# Side-chain swaps in a nanobody against an ArsR/SmtB regulator

The target was a transcription factor from Actinomycetota, belonging to the ArsR/SmtB family of metalloregulators. Its site comprised a helical surface and an adjoining loop.

Target sequence: MPKDLNCCSPLSDQRLSKPNTEQLAVGFAALSDPIRLKVFNIIASSPTEEVCACNLVKPVGRSQPTVSHHLKVLREAGLITSTKRGTWVWYRINTDRLSELRDVLR

The binder was a nanobody of 118 residues, with this starting sequence: QVQLQESGGGLVQAGGSLRLSCAASGSTSSINNWGWYRQAPGKEREFVAAINYDGGTEYADSVKGRFTISRDNAKNTVYLQMNSLKPEDTAVYYCAVKLRGRILDRYWGQGTQVTVSS

Predicted starting complex, target first:
């Protein structure tokens, strides 16, 4: 795809509504922690597009409660969704929500 | 951009073997992982196997022990060795890659047909 809009939108010509700005800020803030971004990236890069909570602790290199905290923050910001399967929760990227954040930066 | 070319598909009898190849060209230095996926007629595309930049592999349960993913970094090529093929393995097989820093995007090849006859 060509790069259609790299240079040309003056900031003064685009305005975000106050509720949209607050919603977007929650999403960006959720991604601003280095450990939480690592958690997010592992989920986003999964070949099956989902990851079991059981498989996150080792690659993140933190305790299970710490990983669970970061997952909660991502989920509450709407960036991941969850499904319980037996004793474990599985996580997926919320692509609609992530696209909202991407589109602000385009 | 990254471009992917699959090859090695064909018709094979049940119990036989095939080796699929996927060669990448273009901006290949940022490839984070390689994957094989398949889609049978009337079904959703499903994950088959993946290999990460550090060599770690992952397999769908339906192919474990029969399929092996490998790569040749010098050739920017990933392989899928498929042994003990079953009619249920009949599908179009797609190679896909994920690039570092492009977390929303997976880049797909055109696919290669594998048909397993009984």
């Amino acid at each position: 795809m060509p790069k259609d809009l790299n240079c040309c939108s003056p900031l003064s010509d685009q305005r975000l509504s106050k509720p949209n700005t607050e919603q977007l800020a929650v999403g960006f803030a959720a991604l601003s922690d280095p450990i939480r971004l690592k958690v997010f990236n592992i989920i986003a890069s999964s070949p099956t597009e989902e990851v079991c909570a059981c498989n996150l602790v080792k690659p993140v290199g933190r305790s299970q409660p710490t990983v669970s905290h970061h997952l909660k923050v991502l989920r509450e910001a709407g960036l991941i969704t969850s499904t319980k399967r037996g004793t474990w929760v599985w996580y997926r990227i919320n692509t609609d929500r992530l696209s909202e954040l991407r589109d602000v930066l385009r | 951009q990254v471009q992917l070319q699959e090859s090695g598909g064909g018709l094979v009898q049940a119990g036989g073997s095939l080796r699929l190849s996927c060669a990448a060209s273009g901006s290949t230095s940022s490839i984070n992982n390689w994957g094989w996926y398949r889609q049978a007629p009337g079904k959703e595309r499903e994950f088959v196997a993946a290999i990460n930049y550090d060599g770690g592999t992952e397999y769908a349960d339906s192919v474990k022990g029969r399929f092996t993913i490998s790569r040749d970094n010098a050739k920017n090529t990933v392989y899928l060795q498929m042994n003990s093929l079953k009619p249920e393995d009949t599908a179009v097989y797609y190679c896909a890659v994920k690039l570092r820093g492009r977390i929303l995007d997976r880049y797909w090849g055109q696919g290669t047909q594998v048909t397993v006859s009984s």

Numbering runs sequentially along each chain and follows no antibody scheme. All structures and changes in binding were computed, and none was checked by experiment. Each trial made swaps in the binding loops (CDRs) of the current lead, the best nanobody up to that point.

## 1. Positions 32 and 58

The first trial put leucine in place of Asn32 in CDR1 and glutamine in place of Glu58 in CDR2. Their original contacts were unknown because the starting design could not be placed reliably on the target. Predicted affinity was higher, and the variant became the current lead. Leu32 only grazed target Ser45, and Gln58 target Pro47 and Thr48, contacts too slight to explain the gain.

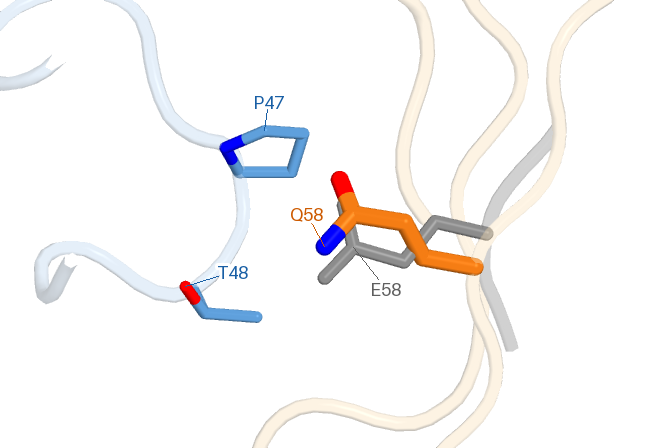
Glutamine in place of Glu58 near target Pro47 and Thr48, with the old side chain gray, the new one orange and target residues blue. Here and below, any dashes link polar atoms that lie close in one sampled model; the discussion ignores those that don't recur across predictions.

## 2. Position 106

Tyrosine was tried in place of Arg106, a CDR3 residue hydrogen-bonded to the backbone of target Ser46. The swap was predicted to be strongly unfavorable for binding and was dropped. No dependable pose remained, perhaps because a rigid ring could not reproduce the reach and positive charge of arginine.

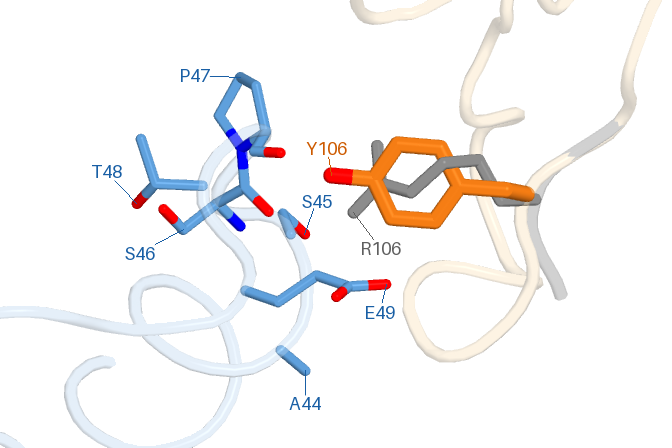
Tyrosine in place of Arg106, overlaid on the earlier pose beside target residues Ala44 to Glu49.

## 3. Position 33

Phenylalanine went in place of Asn33 in CDR1, which hydrogen-bonded to the target's Ser45 backbone and lay against its Pro47. The modelled interaction was essentially unaffected, and Asn33 stayed. The ring rested on target Ser46 and Pro47, so added packing may have offset the lost hydrogen bond.

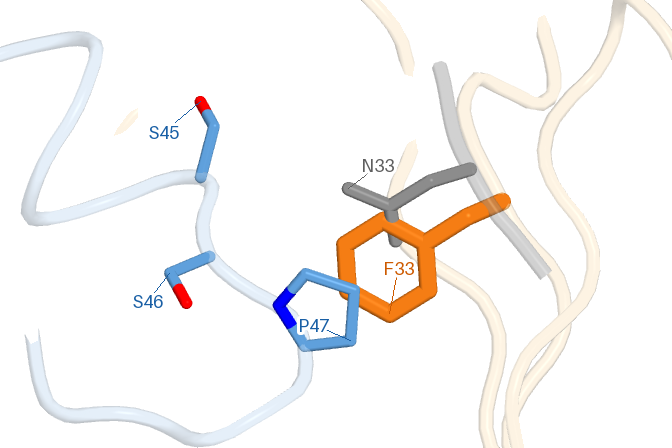
Phenylalanine in place of Asn33, with target Ser45, Ser46 and Pro47.

## 4. Position 32

Isoleucine was put in place of Leu32, which just brushed target Ser45. Predicted affinity was similar, and the current lead stood. The isomer made the same marginal contact, which probably left the interface little changed.

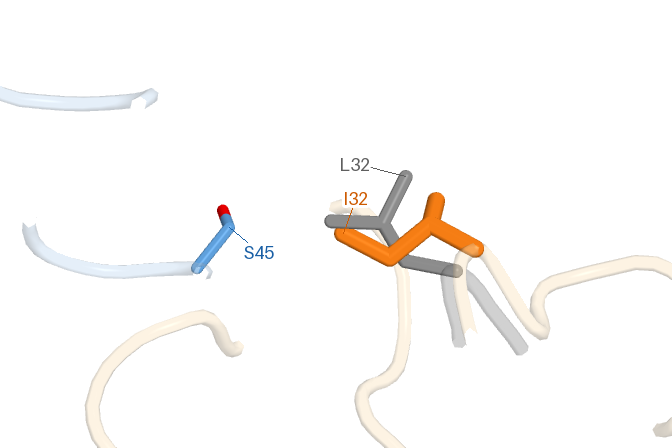
Isoleucine in place of Leu32, near target Ser45.

## 5. Positions 33, 50 and 104

This trial put aspartate in place of both Asn33 and Ala50, and phenylalanine in place of Leu104. Asn33 bonded to target Ser45 and shared target Pro47 with Ala50 of CDR2, while Leu104 of CDR3 met target Leu98 and Arg102. The set was computed to be highly unfavorable for binding and was discarded. The variant had no reliable pose. Burying two carboxylates near proline or crowding the helix with a ring could have been responsible.

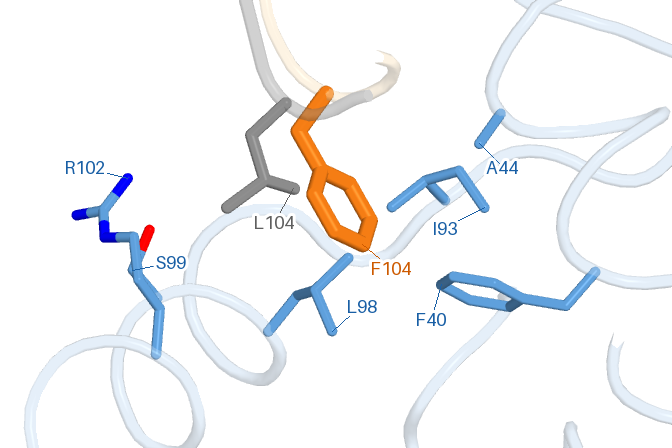
Phenylalanine in place of Leu104, overlaid on the earlier pose near target Phe40, Leu98 and Arg102.

## 6. Positions 50, 98 and 106

Leucine went in place of Ala50, histidine in place of Lys98 in CDR3, and isoleucine in place of Arg106. The old residues contacted target Pro47, Ser45 and Ser46, respectively. The predicted interaction suffered severely, and none of the swaps was kept. No credible pose emerged. Losing Arg106 was a plausible cause, given trial 2, although the other swaps may have contributed.

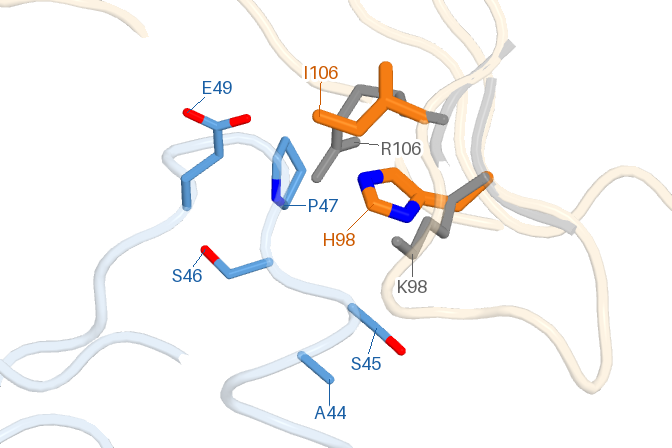
Isoleucine in place of Arg106 and histidine in place of Lys98, overlaid on the earlier pose near target Ser45, Ser46 and Glu49.

## 7. Positions 33, 52 and 103

Tryptophan was put in place of both Asn33 and Ile103, and phenylalanine in place of Asn52. Asn33 engaged target Ser45 and Pro47, Ile103 in CDR3 touched target Phe40, and Asn52 in CDR2 had no lasting partner. Predicted affinity was much higher, making this variant the current lead.

Trp103 spread across target Leu31, Leu37, Phe40, Ala44 and Leu98 and hydrogen-bonded to target Asn41. Trp33 kept the backbone bond to target Ser45 while covering target Ser46 and Pro47, and Phe52 also met that proline. Binder Leu104 gained target Thr95, whereas binder Lys98 eased off target Ser45. An indole offers both a broad nonpolar face and a hydrogen-bond donor, which probably suited both places, but no single swap could be credited.

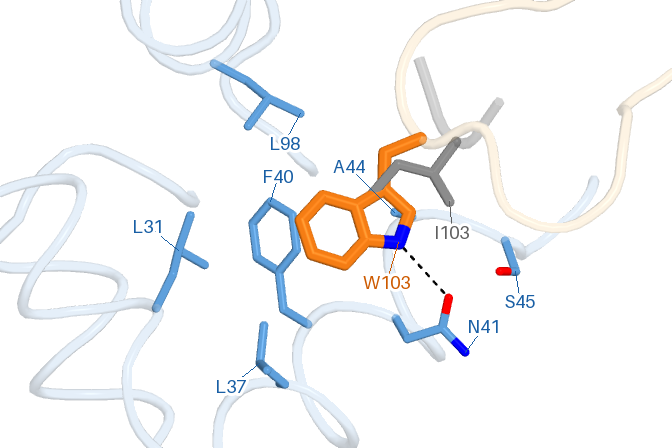
Tryptophan in place of Ile103, among target Leu31, Leu37, Phe40, Asn41, Ala44 and Leu98.

## 8. Positions 50 and 52

Leucine went in place of Ala50 and glycine in place of Phe52, both of which lay against target Pro47. The pair was predicted to be unfavorable for binding and was set aside. Leu50 still met the proline, but Gly52 made no steady contact and binder Trp33 lost target Ser46. Removing the ring or crowding position 50 may have loosened the fit around the loop.

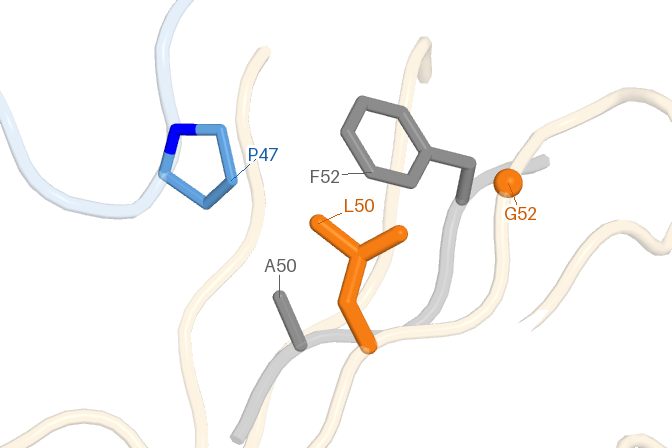
Leucine in place of Ala50 and glycine in place of Phe52, beside target Pro47.

## 9. Position 32

Isoleucine was again tried in place of Leu32, which still only grazed target Ser45. The modelled interaction benefited, and Ile32 joined the current lead. Its contact remained just as faint, so the contacts did not explain why a previously neutral swap helped in this background.

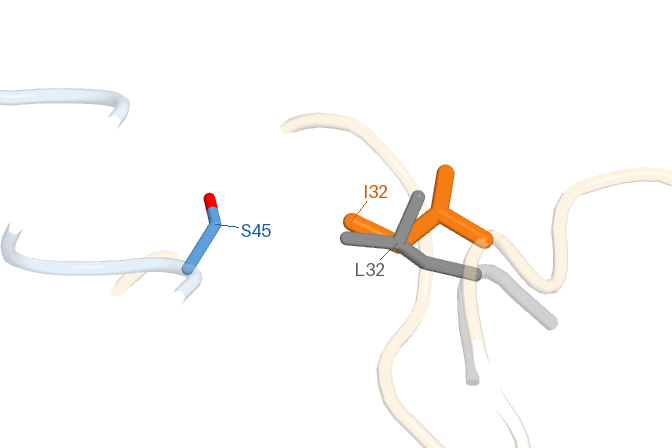
Isoleucine in place of Leu32, beside target Ser45.

## 10. Positions 52 and 104

This trial put serine in place of Phe52, which rested on target Pro47, and isoleucine in place of Leu104, which met target Thr95, Leu98 and Arg102. Predicted affinity was lower, and neither swap was retained. Ser52 had no stable partner, while Ile104 exchanged target Thr95 for Ser99. Lost proline packing or altered branching against the helix could account for the decline.

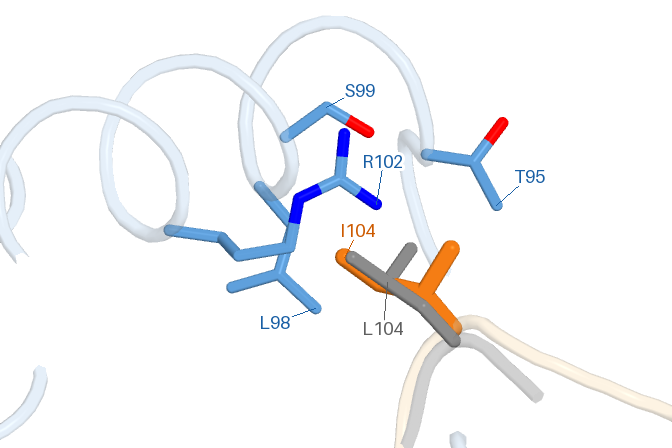
Isoleucine in place of Leu104, with target Thr95, Leu98, Ser99 and Arg102.

## 11. Positions 33, 58 and 104

Isoleucine went in place of Trp33, asparagine in place of Gln58, and lysine in place of Leu104. Trp33 spanned target Ser45 to Pro47, Gln58 skimmed the same loop, and Leu104 lay on the helix around target Leu98. The combination was predicted to be very unfavorable for binding and was rejected. The variant could not be placed with confidence, possibly because isoleucine lacked a side-chain donor and lysine brought charge near target Arg102.

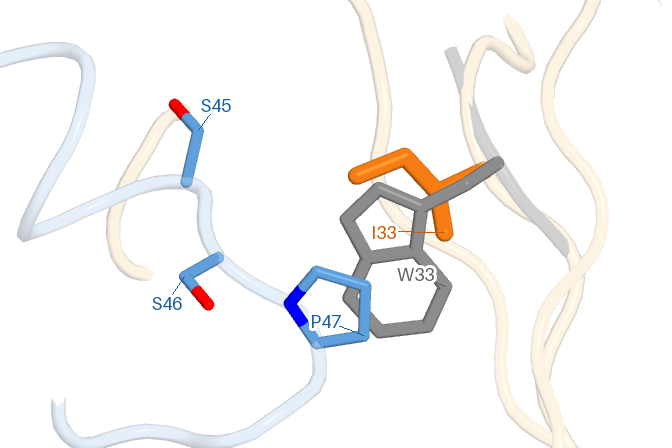
Isoleucine in place of Trp33, overlaid on the earlier pose near target Ser45, Ser46 and Pro47.

## 12. Positions 50 and 104

Leucine was put in place of Ala50, a neighbor of target Pro47, and valine in place of Leu104, which touched target Thr95, Leu98 and Arg102. The computed interaction suffered greatly, leaving the current lead unchanged. Val104 reached only target Phe40 and Leu98. Leu50 retained the proline, but binder Trp33 lost its hydrogen bond and loop packing, suggesting that the altered side-chain sizes had shifted the nanobody.

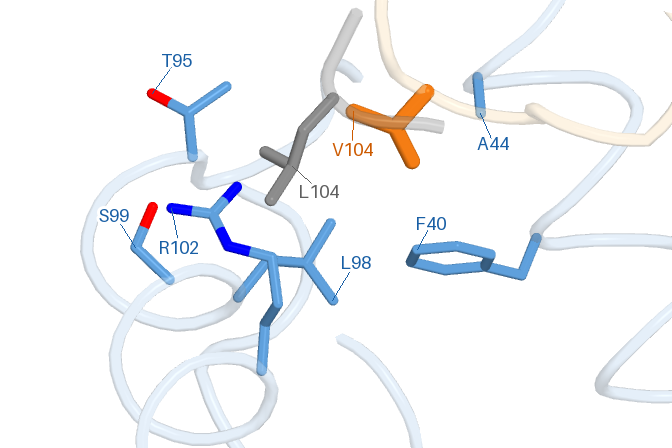
Valine in place of Leu104, near target Phe40, Thr95, Leu98 and Arg102.

## 13. Positions 33, 98 and 104

The swaps were phenylalanine in place of Trp33, tyrosine in place of Lys98, and histidine in place of Leu104. Trp33 held the target loop, Lys98 brushed target Ala44 and Ser45, and Leu104 met target Thr95, Leu98 and Arg102. Predicted affinity was far lower, and the variant was dropped.

Phe33 covered the loop without a hydrogen bond, Tyr98 pressed on target Ala44 and Ser45, and His104 met target Ile93 and Thr95. New contacts from binder Tyr37 and Arg106 apparently could not offset the missing bond and displaced helix packing.

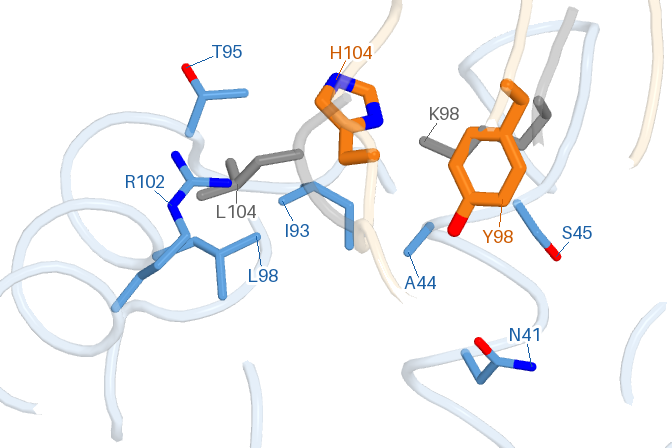
Histidine in place of Leu104 and tyrosine in place of Lys98, near target Ala44, Ser45, Ile93 and Thr95.

## 14. Positions 33 and 58

Glutamine went in place of Trp33, which engaged target Ser45 to Pro47, and histidine in place of Gln58, which skimmed target Pro47 and Thr48. The pair was modelled as unfavorable for binding and was not kept. Gln33 preserved the hydrogen bond but lost target Ser46, and His58 brushed only target Thr48. Binder Trp103 lost its bond to target Asn41 and its packing on target Ala44 and Leu98, hinting that loop and helix contacts were coupled.

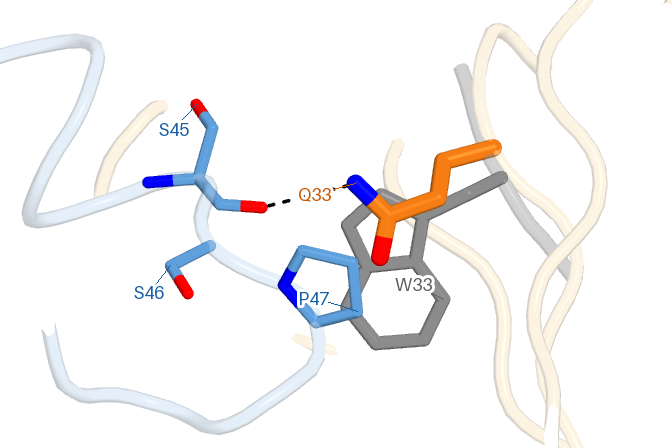
Glutamine in place of Trp33, with target Ser45, Ser46 and Pro47.

## 15. Positions 33, 52 and 58

Threonine was put in place of Trp33, and leucine in place of both Phe52 and Gln58. All three old residues bordered target Pro47, Gln58 only loosely. The predicted interaction suffered, so the current lead stood. Leu52 kept the proline contact, but Thr33 scarcely reached target Ser45, and Leu58 target Thr48. Binder Lys98 gained a backbone bond to target Ala44, probably too little to replace the lost loop contacts.

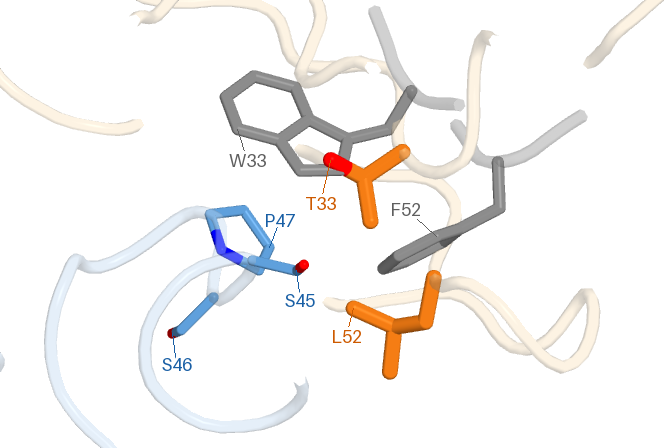
Threonine in place of Trp33 and leucine in place of Phe52, with target Ser45, Ser46 and Pro47.

## 16. Positions 32, 52 and 106

Leucine went in place of Ile32, isoleucine in place of Phe52, and aspartate in place of Arg106. Ile32 grazed target Ser45, Phe52 lay on target Pro47, and Arg106 now formed a salt bridge with target Glu49 besides its bond to target Ser46. Predicted affinity was lower, and the swaps were discarded. Ile52 hardly reached the proline, although binder Gln58 settled against it. Asp106 had no steady partner, plausibly because target Glu49 repelled it.

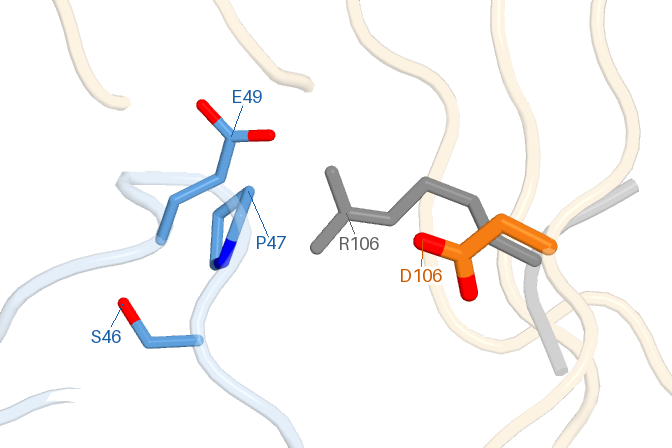
Aspartate in place of Arg106, with target Ser46, Pro47 and Glu49.

## The final design and the target's preferences

The best design came from trial 9 and was predicted to bind far better than the start, with a confidently modelled interface. It carried forward Ile32, Trp33, Phe52, Gln58 and Trp103.

Final sequence: QVQLQESGGGLVQAGGSLRLSCAASGSTSSIIWWGWYRQAPGKEREFVAAIFYDGGTQYADSVKGRFTISRDNAKNTVYLQMNSLKPEDTAVYYCAVKLRGRWLDRYWGQGTQVTVSS

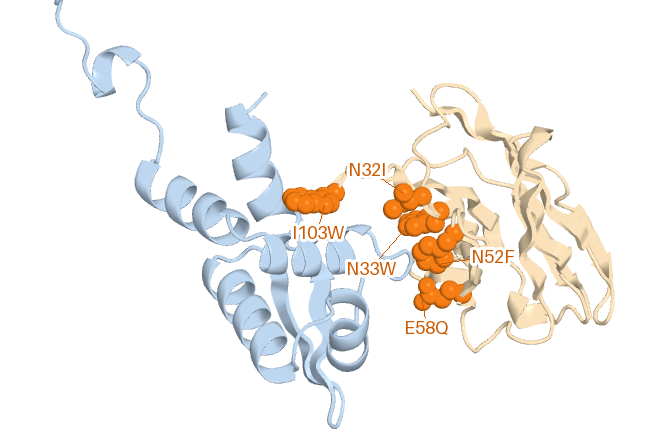
The final complex, with the target pale blue, the binder pale orange and side chains that differ from the start as orange spheres.

On the target's helices, the predictions favored a large aromatic donor at binder position 103, where tryptophan covered the nonpolar patch around target Phe40 and bonded to target Asn41. Beside it they favored leucine at 104, against target Thr95, Leu98 and Arg102.

On the target's loop, they favored enclosing Pro47 with binder Trp33, a small Ala50 and an aromatic Phe52, supported by framework Tyr37 and Phe47. Binder Trp33 and Arg106 supplied hydrogen bonds to the loop backbone, and the arginine's charge complemented target Glu49. Binder Ile32 and Gln58 remained peripheral.

The predictions argued most directly against replacing Arg106, where one swap alone caused a large loss. They also disfavored variants that replaced Leu104, enlarged Ala50, or shrank Trp33 or Phe52, although those changes were only tried alongside others.